Antibody Fv design against Vairimorpha vacuolar ATP synthase subunit F

The target was subunit F of the Vairimorpha vacuolar ATP synthase, or possibly one domain of it. Its site was a largely helical surface, where hydrophobic residues lay among lysines and acidic side chains, flanked by loops. All structures and binding effects described here came from computation, not from experiment.

Target sequence: MDYKTHNSVGILGDEDTINGFMISGIQLDTKNPNLIQVTYNTPEEDLKKMFTKLILRKDLALILVCDFVYEKILEEIKKYDGLIPSIIEIPSKIKCEH

Starting Fv: VH: EVQLVESGGGLVQPGGSLRLSCAASGFTSKIIIDHWVRQAPGKGLEWVASINTFVSLTSYADSVKGRFTISADTSKNTAYLQMNSLRAEDTAVYYCARQVLTESSPSEIDEDRYWGQGTLVTVSS VL: DIQMTQSPSSLSASVGDRVTITCRASQSNIFLEVAWYQQKPGKAPKLLIYSTDNLQSGVPSRFSGSRSGTDFTLTISSLQPEDFATYYCQQEFLGFPGTFGQGTKVELK

Folding the sequences together gives this model.
């Protein structure tokens, strides 16, 4: 069995965060994006679906979730019982403008 | 062997209620999405509702929103469609379908879909 | 809010013909995919293609799916007698199925 397992990173976060990690050498999978750009206005329903897709991937060791996303899908993250990929909250520069 | 069995269809008057059940057996996956799809006589397929209990997400077609409720009992491996305020246009064969999400390769998500036999709901005076 | 417009509504073809059916999405999205189904009278739909271009197990290789922008296509490379049926596309967004196209009836010429 020849496959890449648990050696890549997924990101669910804002554009600046994703760009920063890409500059540091994290590669985007163009066929099945491991780096998923969202905004503060992305519907919570879509965030939950994106999370579902990322946790099913065998090639991710980590999923980095920006704080503004993490708080919205906290219950789903708590239900996730897998050891790998690990789910890590990271800070973002997203501001809530109301 | 995996199996889906619908039940609960029948004849009901407009404004009435029915509850459909979709009993599943032989499935072992953790991430499952159950769907109800209907087909009126001589018409095409219409998606009705979906439930994913892993992410606590339900969704409904606009035509049934507020009247139908999808639910699941994971301990019984059964999905339900509660249909209230039924109208003549709800007359259809109702299929349950189960989508099982698994990975097919390290970076891809595979899926299998299973369909029941359908149960007829007739809404008529 | 992504709507799928399926065309044609029907077509006539002969055994051996190449058949193409199109589903057009109302907007572009990288997470939008399509499933394709075959249905014969009195039967439940049968999944042919999922996630736009993945052939379901047990489905003959003459069936294929593809995408160009917002256009999703089911192709039958050489139509067989058992392929006369009605075909439906179904929207998938982030792996969650949604609305169907209106269907395409493929009839013997």
């Amino acid at each position: 069995m020849d496959y890449k397992t648990h050696n890549s990173v997924g990101i669910l976060g804002d554009e600046d965060t994703i760009n920063g990690f890409m500059i540091s050498g994290i590669q985007l999978d163009t066929k099945n994006p491991n780096l998923i750009q969202v905004t503060y206005n992305t519907p919570e329903e879509d965030l939950k679906k994106m999370f579902t897709k990322l946790i099913l991937r065998k090639d991710l060791a980590l999923i980095l979730v920006c704080d503004f996303v993490y708080e919205k899908i906290l219950e789903e993250i708590k239900k996730y019982d897998g050891l790998i990929p690990s789910i890590i909250e990271i800070p973002s520069k997203i501001k809530c403008e109301h | 062997e995996v199996q889906l069995v619908e039940s609960g269809g029948g004849l009901v008057q407009p404004g009435g209620s029915l509850r459909l059940s979709c009993a599943a057996s032989g499935f072992t996956s953790k991430i499952i999405i159950d769907h109800w799809v209907r087909q009126a006589p001589g018409k095409g397929l219409e998606w009705v509702a979906s439930i994913n209990t892993f992410v606590s997400l339900t969704s409904y077609a606009d035509s049934v929103k507020g009247r139908f409720t999808i639910s699941a009992d994971t301990s019984k491996n059964t999905a339900y469609l509660q249909m209230n305020s039924l109208r003549a246009e709800d007359t259809a064969v109702y299929y349950c379908a189960r989508q099982v999400l698994t990975e097919s390769s390290p970076s891809e998500i595979d899926e299998d879909r299973y369909w029941g036999q359908g149960t007829l709901v007739t809404v008529s005076s | 809010d992504i709507q799928m417009t399926q065309s044609p509504s029907s077509l006539s073809a002969s055994v051996g013909d190449r058949v193409t059916i199109t589903c057009r999405a109302s907007q572009s999205n990288i997470f939008l995919e399509v499933a394709w189904y075959q249905q014969k009278p009195g039967k439940a739909p049968k999944l042919l293609i999922y996630s736009t271009d993945n052939l379901q197990s047990g489905v003959p290789s003459r069936f294929s799916g593809s995408r160009s922008g917002t256009d999703f296509t089911l192709t039958i490379s050489s139509l067989q007698p058992e392929d006369f049926a009605t075909y439906y596309c179904q929207q998938e967004f982030l792996g969650f199925p949604g609305t169907f196209g209106q269907g395409t009836k493929v009839e013997l010429k």

Binder residues are marked HC (heavy chain) or LC (light chain), and unmarked residues belong to the target. Numbering is sequential along each chain rather than by an antibody scheme.

In the starting model, HC F54, HC V55 and HC L57 of CDR-H2 lay along the target's helices. HC I31, HC L101 and HC I109 gathered around L56, while the tip of CDR-H3 reached the loop at K58 and D59. HC K30 formed a salt bridge with D81, and the light chain covered I36, D46, K49, M50 and K53. Each trial was built on and compared with the reference, meaning the best design up to that point.

Trial 1 swapped V to I at position 55 of HC and left predicted binding about the same. Isoleucine rested against K48 and E76 as valine had, so its extra carbon found no new partner. A salt bridge appeared elsewhere, between HC E108 and K31, but the starting design remained the reference.

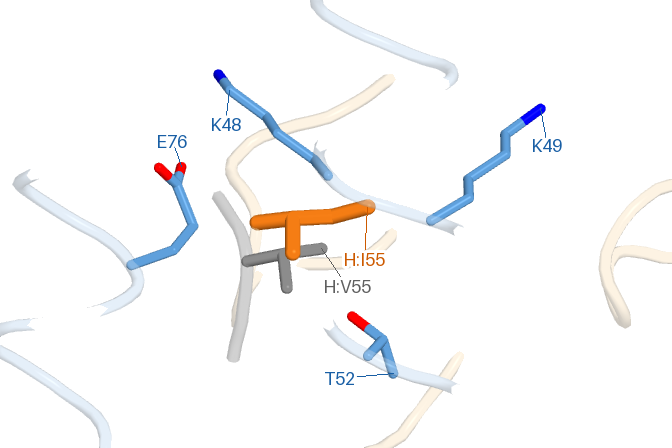
V to I at position 55 of HC, with the old side chain gray, the new one orange, and target K48, K49, T52 and E76 blue. Here and below, any dashes link polar atoms that lie close in one sampled model; the text counts only contacts that most of the models share.

Trial 2 combined P to M at position 106 and S to G at position 107 of HC with L to N at position 94 of LC. The result was a large predicted loss, and the swaps were dropped. The variant could not be placed reliably on the target, so its contacts were unknown. Previously, the two CDR-H3 residues had engaged Y3, K4, N32, K58 and D59, and LC L94 had nestled among D46, K49, M50 and K53. A looser loop or a polar amide in place of that leucine could each have been costly.

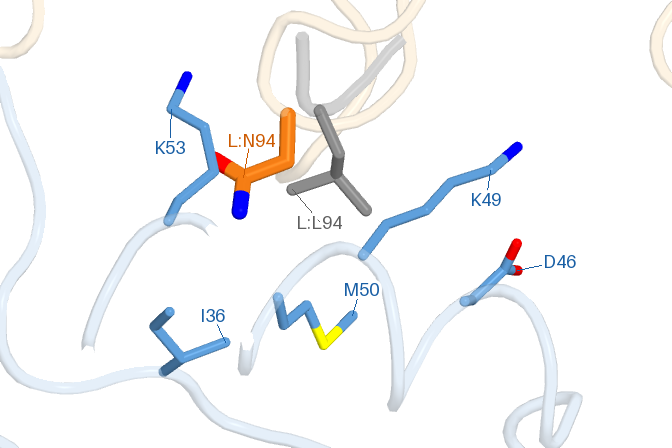
L to N at position 94 of LC, beside target D46, K49, M50 and K53.

Trial 3, S to G at position 104 of HC, was predicted to improve binding and became the reference. The serine had made no lasting contact, whereas the glycine backbone formed a hydrogen bond with K58. Glycine allows backbone angles that other residues resist, which probably let CDR-H3 settle against the target loop.

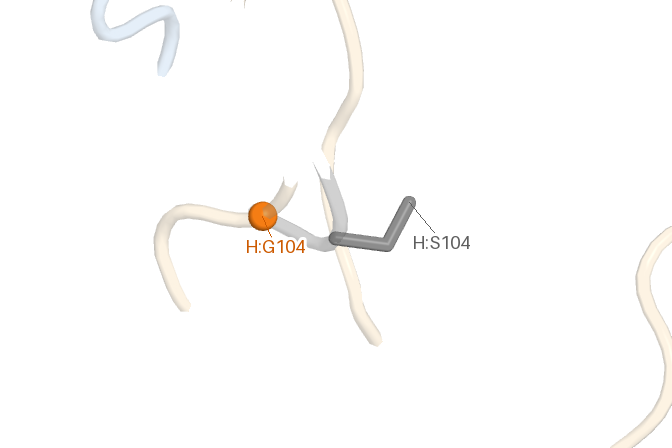
S to G at position 104 of HC, with no target residue near enough to be drawn.

Trial 4 swapped E to R at position 103 and P to G at position 106 of HC, and F to Y at position 93 of LC. It gave a predicted gain, and all three were carried forward. HC R103 kept the glutamate's packing against L56 and K58 and added hydrogen bonds to the backbone of I55 and I84, as suits a long side chain tipped with donors. HC G106 traded proline's packing against K4 and D59 for backbone pairing with K58 and D59, although HC G104 lost its bond to K58. LC Y93 stayed against D46 and added a hydrogen bond, which phenylalanine's ring could not offer. No single swap could be credited.

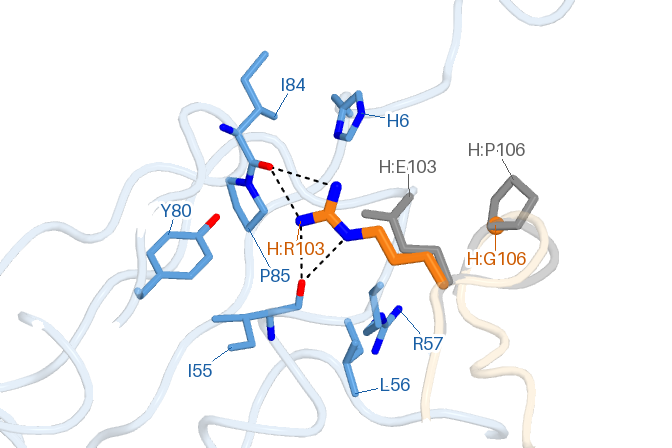
E to R at position 103 and P to G at position 106 of HC, with target I55, L56, R57 and I84.

Trial 5 changed T to L at position 102, R to Y at position 103 and S to Y at position 107, all in HC. The set was predicted to impair binding and was discarded. HC L102 only grazed L56, like the threonine. HC Y103 lay against I55, L56, Y80 and G82 and bonded to D81, but lacked arginine's bonds to the target backbone. HC Y107 gave up serine's hydrogen bonds to D29 and N32, and the backbone pairing of HC G106 also vanished. The bulky rings may have displaced the loop.

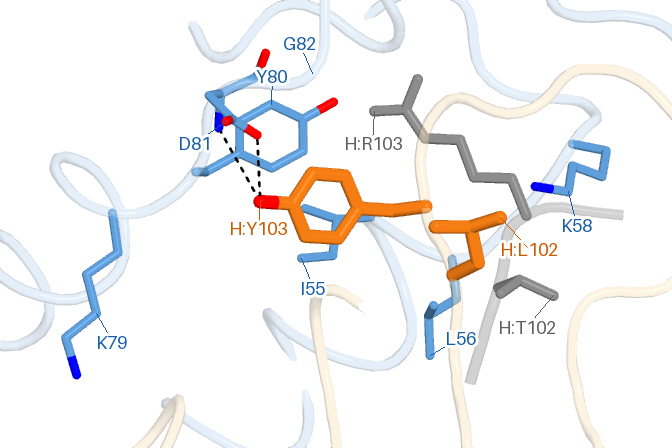
R to Y at position 103 and T to L at position 102 of HC, with the old binder overlaid on the new pose near target I55, L56, Y80 and D81.

In trial 6, HC received S to N at position 56, S to P at position 107 and E to D at position 111. A predicted gain made this the reference. HC P107 exchanged serine's hydrogen bonds for packing against Y3, N32 and D59, and its ring may have steadied the loop. HC N56 merely brushed K79, to which serine had bonded, and HC position 111 had no stable contact before or after. HC E108 also lost its links to K31 and N32, so the design advanced while shedding polar contacts.

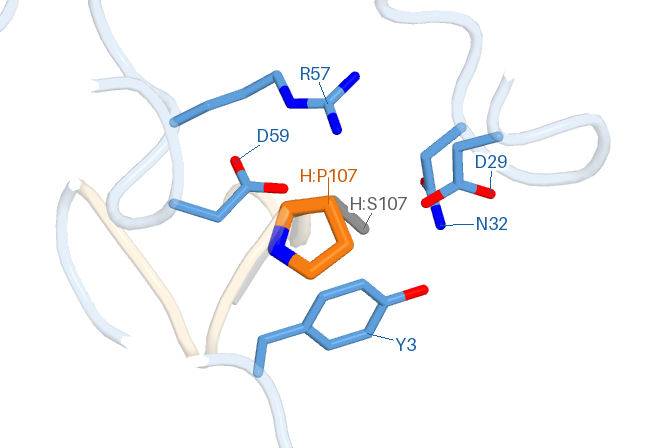
S to P at position 107 of HC, near target Y3, D29, N32 and D59.

Trial 7 paired R to I at position 103 of HC with L to A at position 94 of LC. It brought a large predicted loss and was not kept. Isoleucine touched L56 and K58, but its side chain could not bond to the backbone of I55 and I84. Alanine reached only K49, where leucine had also covered D46 and M50. Lost hydrogen bonds, a gap against the helix, or both may have been responsible.

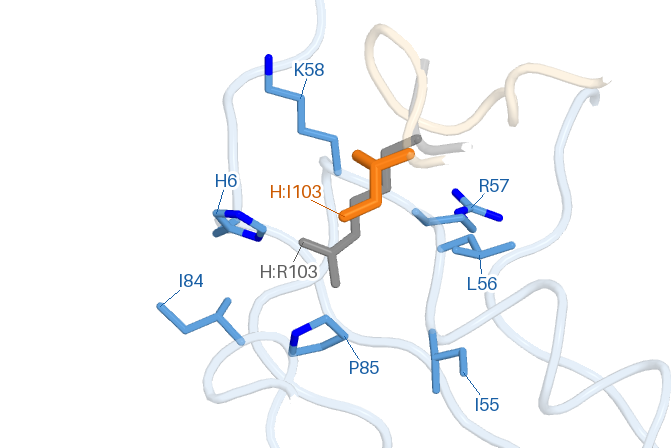
R to I at position 103 of HC, with target I55, L56, K58 and I84.

Trial 8 made one swap, G to T at position 106 of HC, which was predicted to impair binding. Threonine packed against Y3, K58 and D59, but the backbone pairing with K58 and D59 disappeared, and HC P107 came away from D59. A branched side chain apparently hindered the close approach of the two backbones. Glycine stayed.

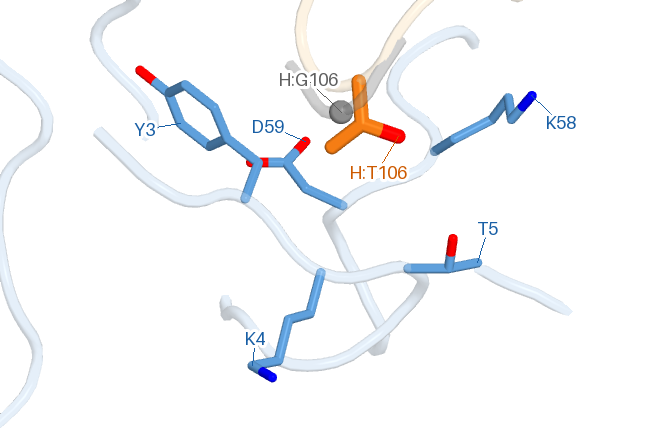
G to T at position 106 of HC, next to target Y3, K58 and D59.

Trial 9 restored two starting HC residues, with G to S at position 104 and G to P at position 106. The outcome was a predicted loss, so both glycines were retained. HC S104, like the glycine, had only glancing contact. HC P106 packed against Y3 and D59 in place of HC P107, without glycine's backbone pairing. The result agreed with trial 3 on position 104, so proline was not necessarily to blame.

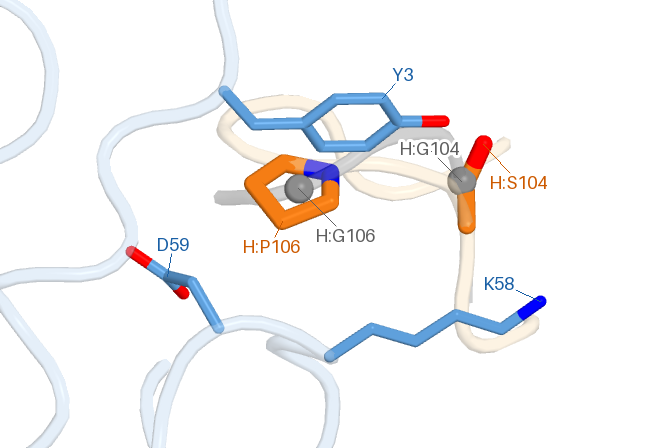
G to P at position 106 and G to S at position 104 of HC, with target Y3, K58 and D59.

Trial 10 swapped I to Y at position 31, L to E at position 57 and R to D at position 103 of HC. These were predicted to impair binding and were set aside. In CDR-H1, HC Y31 touched I55 and L56 instead of T52 and L56. HC E57 replaced leucine's packing across E45, K48 and K49 with a salt bridge to K48, but put its negative charge against E45. The short HC D103 scarcely reached the target and lost arginine's hydrogen bonds. Repulsion and lost contact plausibly outweighed the new salt bridge.

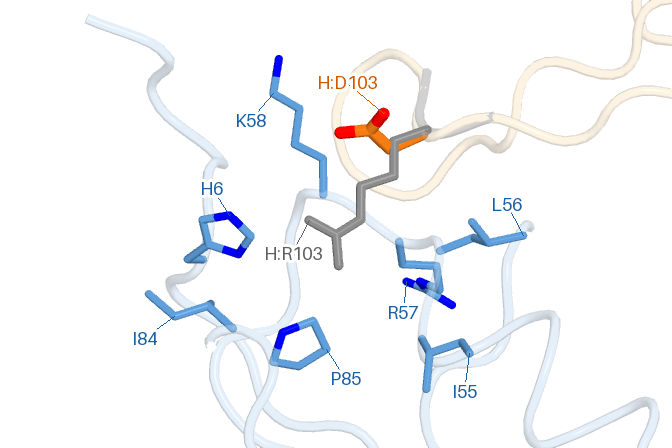
R to D at position 103 of HC, near target I55, L56, K58 and I84.

Trial 11 made N to S at position 56, S to T at position 105 and D to E at position 111 of HC, for a predicted loss that left the reference in place. HC S56 regained its hydrogen bond to K79, and the other two positions had no persistent contact in either form. The contacts did not explain this result.

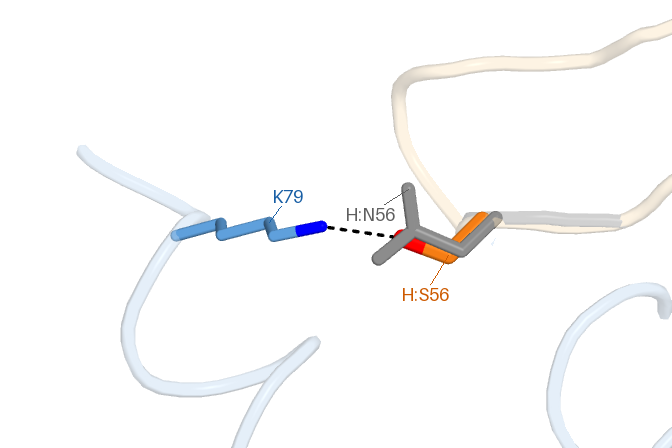
N to S at position 56 of HC, beside target K79.

Trial 12 swapped R to E at position 103, G to P at position 106 and P to S at position 107 of HC. Predicted binding was essentially unchanged, and the reference stood. The hydrogen bonds of HC R103 and HC G106 were gone, but the backbone of HC S107 now bonded to N32 and D59, and that of HC G104 to K58. CDR-H3 thus seemed to have a second, comparable way of holding the site, in which neither HC R103 nor HC G106 was needed.

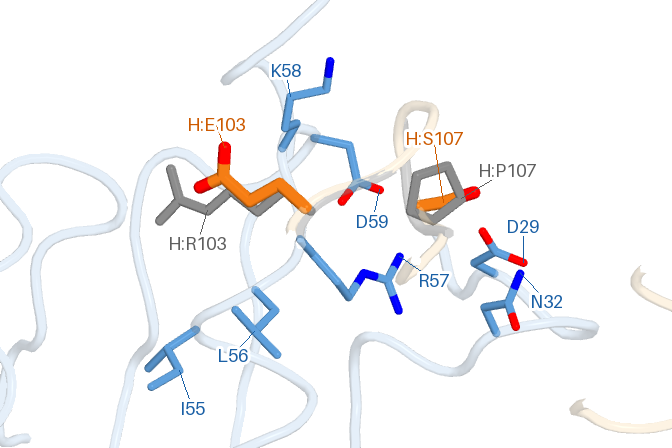
R to E at position 103 and P to S at position 107 of HC, with target N32, L56, K58 and D59.

Trial 13, V to A at position 34 of LC, was predicted to be neutral and was not adopted. Neither side chain at this CDR-L1 position engaged the target consistently, which probably explains why trimming it mattered little.

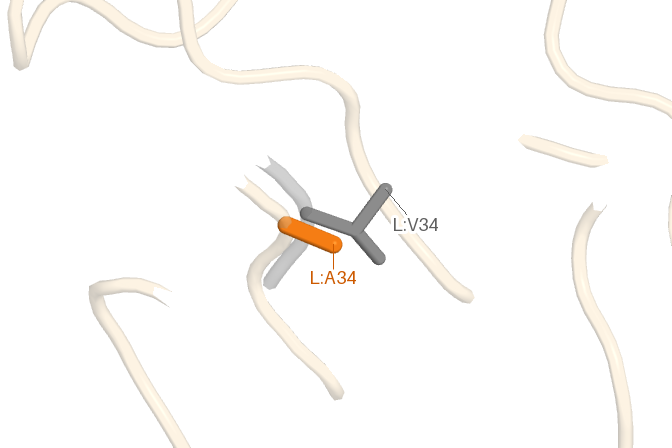
V to A at position 34 of LC, with no target residue close enough to show.

Trial 14 introduced F to N at position 54, L to Y at position 57 and G to Q at position 106 of HC. Together they were predicted to impair binding greatly, and none was kept. HC N54 preserved a backbone bond to K79 but lost the ring's packing against I55. HC Y57 touched K49 alone, leaving E45 and K48. HC Q106 bonded to T5 and lay against K58 and D59 without pairing with their backbone. Weakening CDR-H2 and CDR-H3 at once may account for the size of the loss.

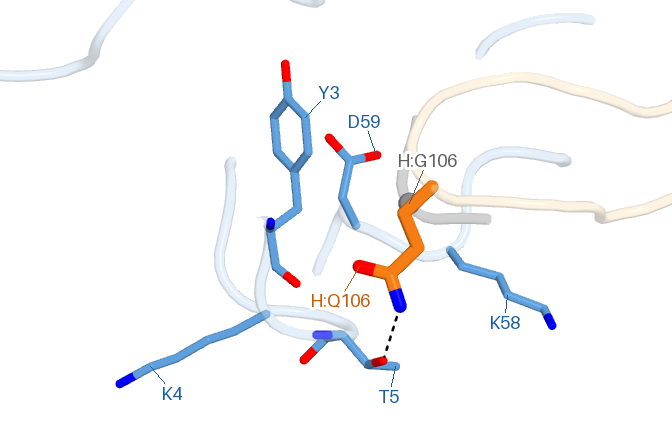
G to Q at position 106 of HC, near target T5, K58 and D59.

Trial 15 combined K to D at position 30 of HC with F to W at position 31 of LC. There was no appreciable predicted change, so the reference remained. HC D30 lost lysine's salt bridge to D81, while the larger ring of LC W31 added P33 to the existing contacts with I36 and M50. The two effects may have cancelled, or both may have been small.

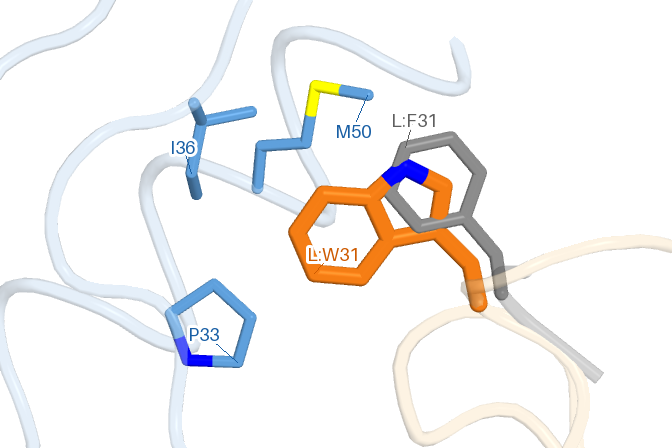
F to W at position 31 of LC, with target P33, I36 and M50.

Trial 16 swapped L to K at position 57 and G to P at position 106 of HC, and was dropped after a large predicted loss. No dependable model of the complex emerged. In the reference, HC L57 had lain against E45, K48 and K49, and HC G106 had paired with the target backbone. Because HC P106 had been tolerated in trial 12, a new positive charge beside two target lysines was a plausible cause, though the proline had different neighbours here and could have contributed.

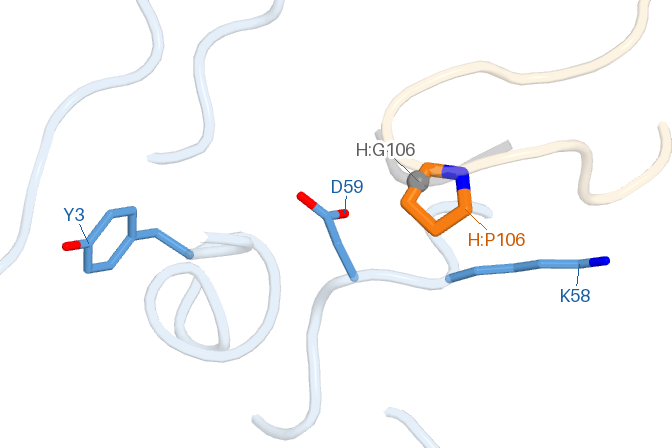
G to P at position 106 of HC, beside target Y3, K58 and D59.

Trial 17 paired N to A at position 52 of HC with F to W at position 31 of LC. This produced a predicted gain, and both swaps were kept. LC W31 packed against P33 and I36, where phenylalanine had touched I36 and M50. HC position 52 made no steady contact in either form, but nearby HC V55 gained a backbone hydrogen bond to K48. Alanine may have let CDR-H2 sit closer, or tryptophan may have helped with HC K30 still present. Neither swap was tested alone.

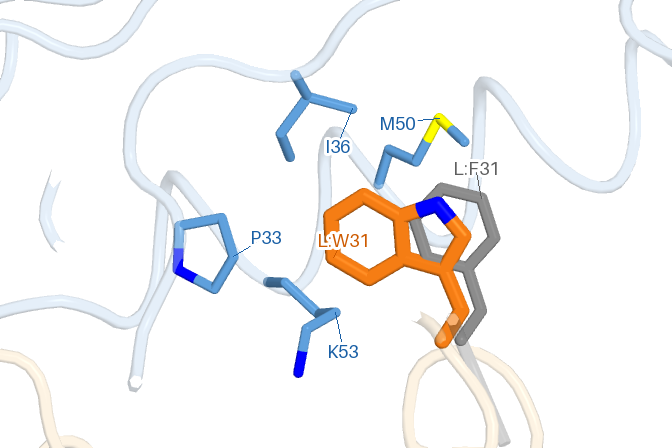
F to W at position 31 of LC, with target P33, I36, M50 and K53.

The design from trial 17 was the best overall, with a confidently modelled interface and a large predicted gain over the start. It carried A52, N56, R103, G104, G106, P107 and D111 in HC, and W31 and Y93 in LC.

Final Fv: VH: EVQLVESGGGLVQPGGSLRLSCAASGFTSKIIIDHWVRQAPGKGLEWVASIATFVNLTSYADSVKGRFTISADTSKNTAYLQMNSLRAEDTAVYYCARQVLTRGSGPEIDDDRYWGQGTLVTVSS VL: DIQMTQSPSSLSASVGDRVTITCRASQSNIWLEVAWYQQKPGKAPKLLIYSTDNLQSGVPSRFSGSRSGTDFTLTISSLQPEDFATYYCQQEYLGFPGTFGQGTKVELK

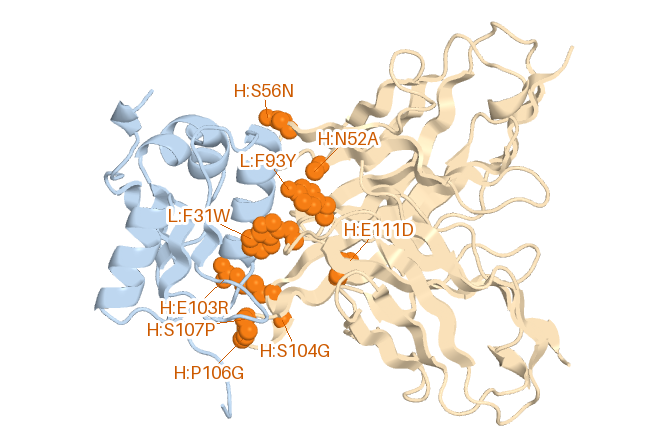
The whole final complex, with the target pale blue, the binder pale orange, and side chains that differ from the start as orange spheres.

Overall, the predictions favored hydrophobic coverage of this target's helices, despite their many charges. HC I31, HC L101 and HC I109 surrounded L56, and HC F54 covered I55. Aliphatic side chains at HC 55, HC 57 and LC 94 lay against the stretch from E45 to K53, probably using the nonpolar stems of its lysines. Around this core, the best design placed a large aromatic at LC 31 against P33 and I36, a tyrosine at LC 93 against D46, and a lysine at HC 30 opposite D81. In CDR-H3, the models favored glycine at HC 104 and backbone hydrogen bonds to K58 and D59. Arginine, glycine and proline at HC 103, 106 and 107 worked as a set, and glutamate, proline and serine did about as well.

The predictions disfavored threonine at HC 106. They also disfavored designs with methionine or glutamine there, a small or polar residue at LC 94, a charged residue or tyrosine at HC 57, asparagine at HC 54, or tyrosine, isoleucine or aspartate at HC 103, although these warnings came from combined swaps and were less certain for any one position.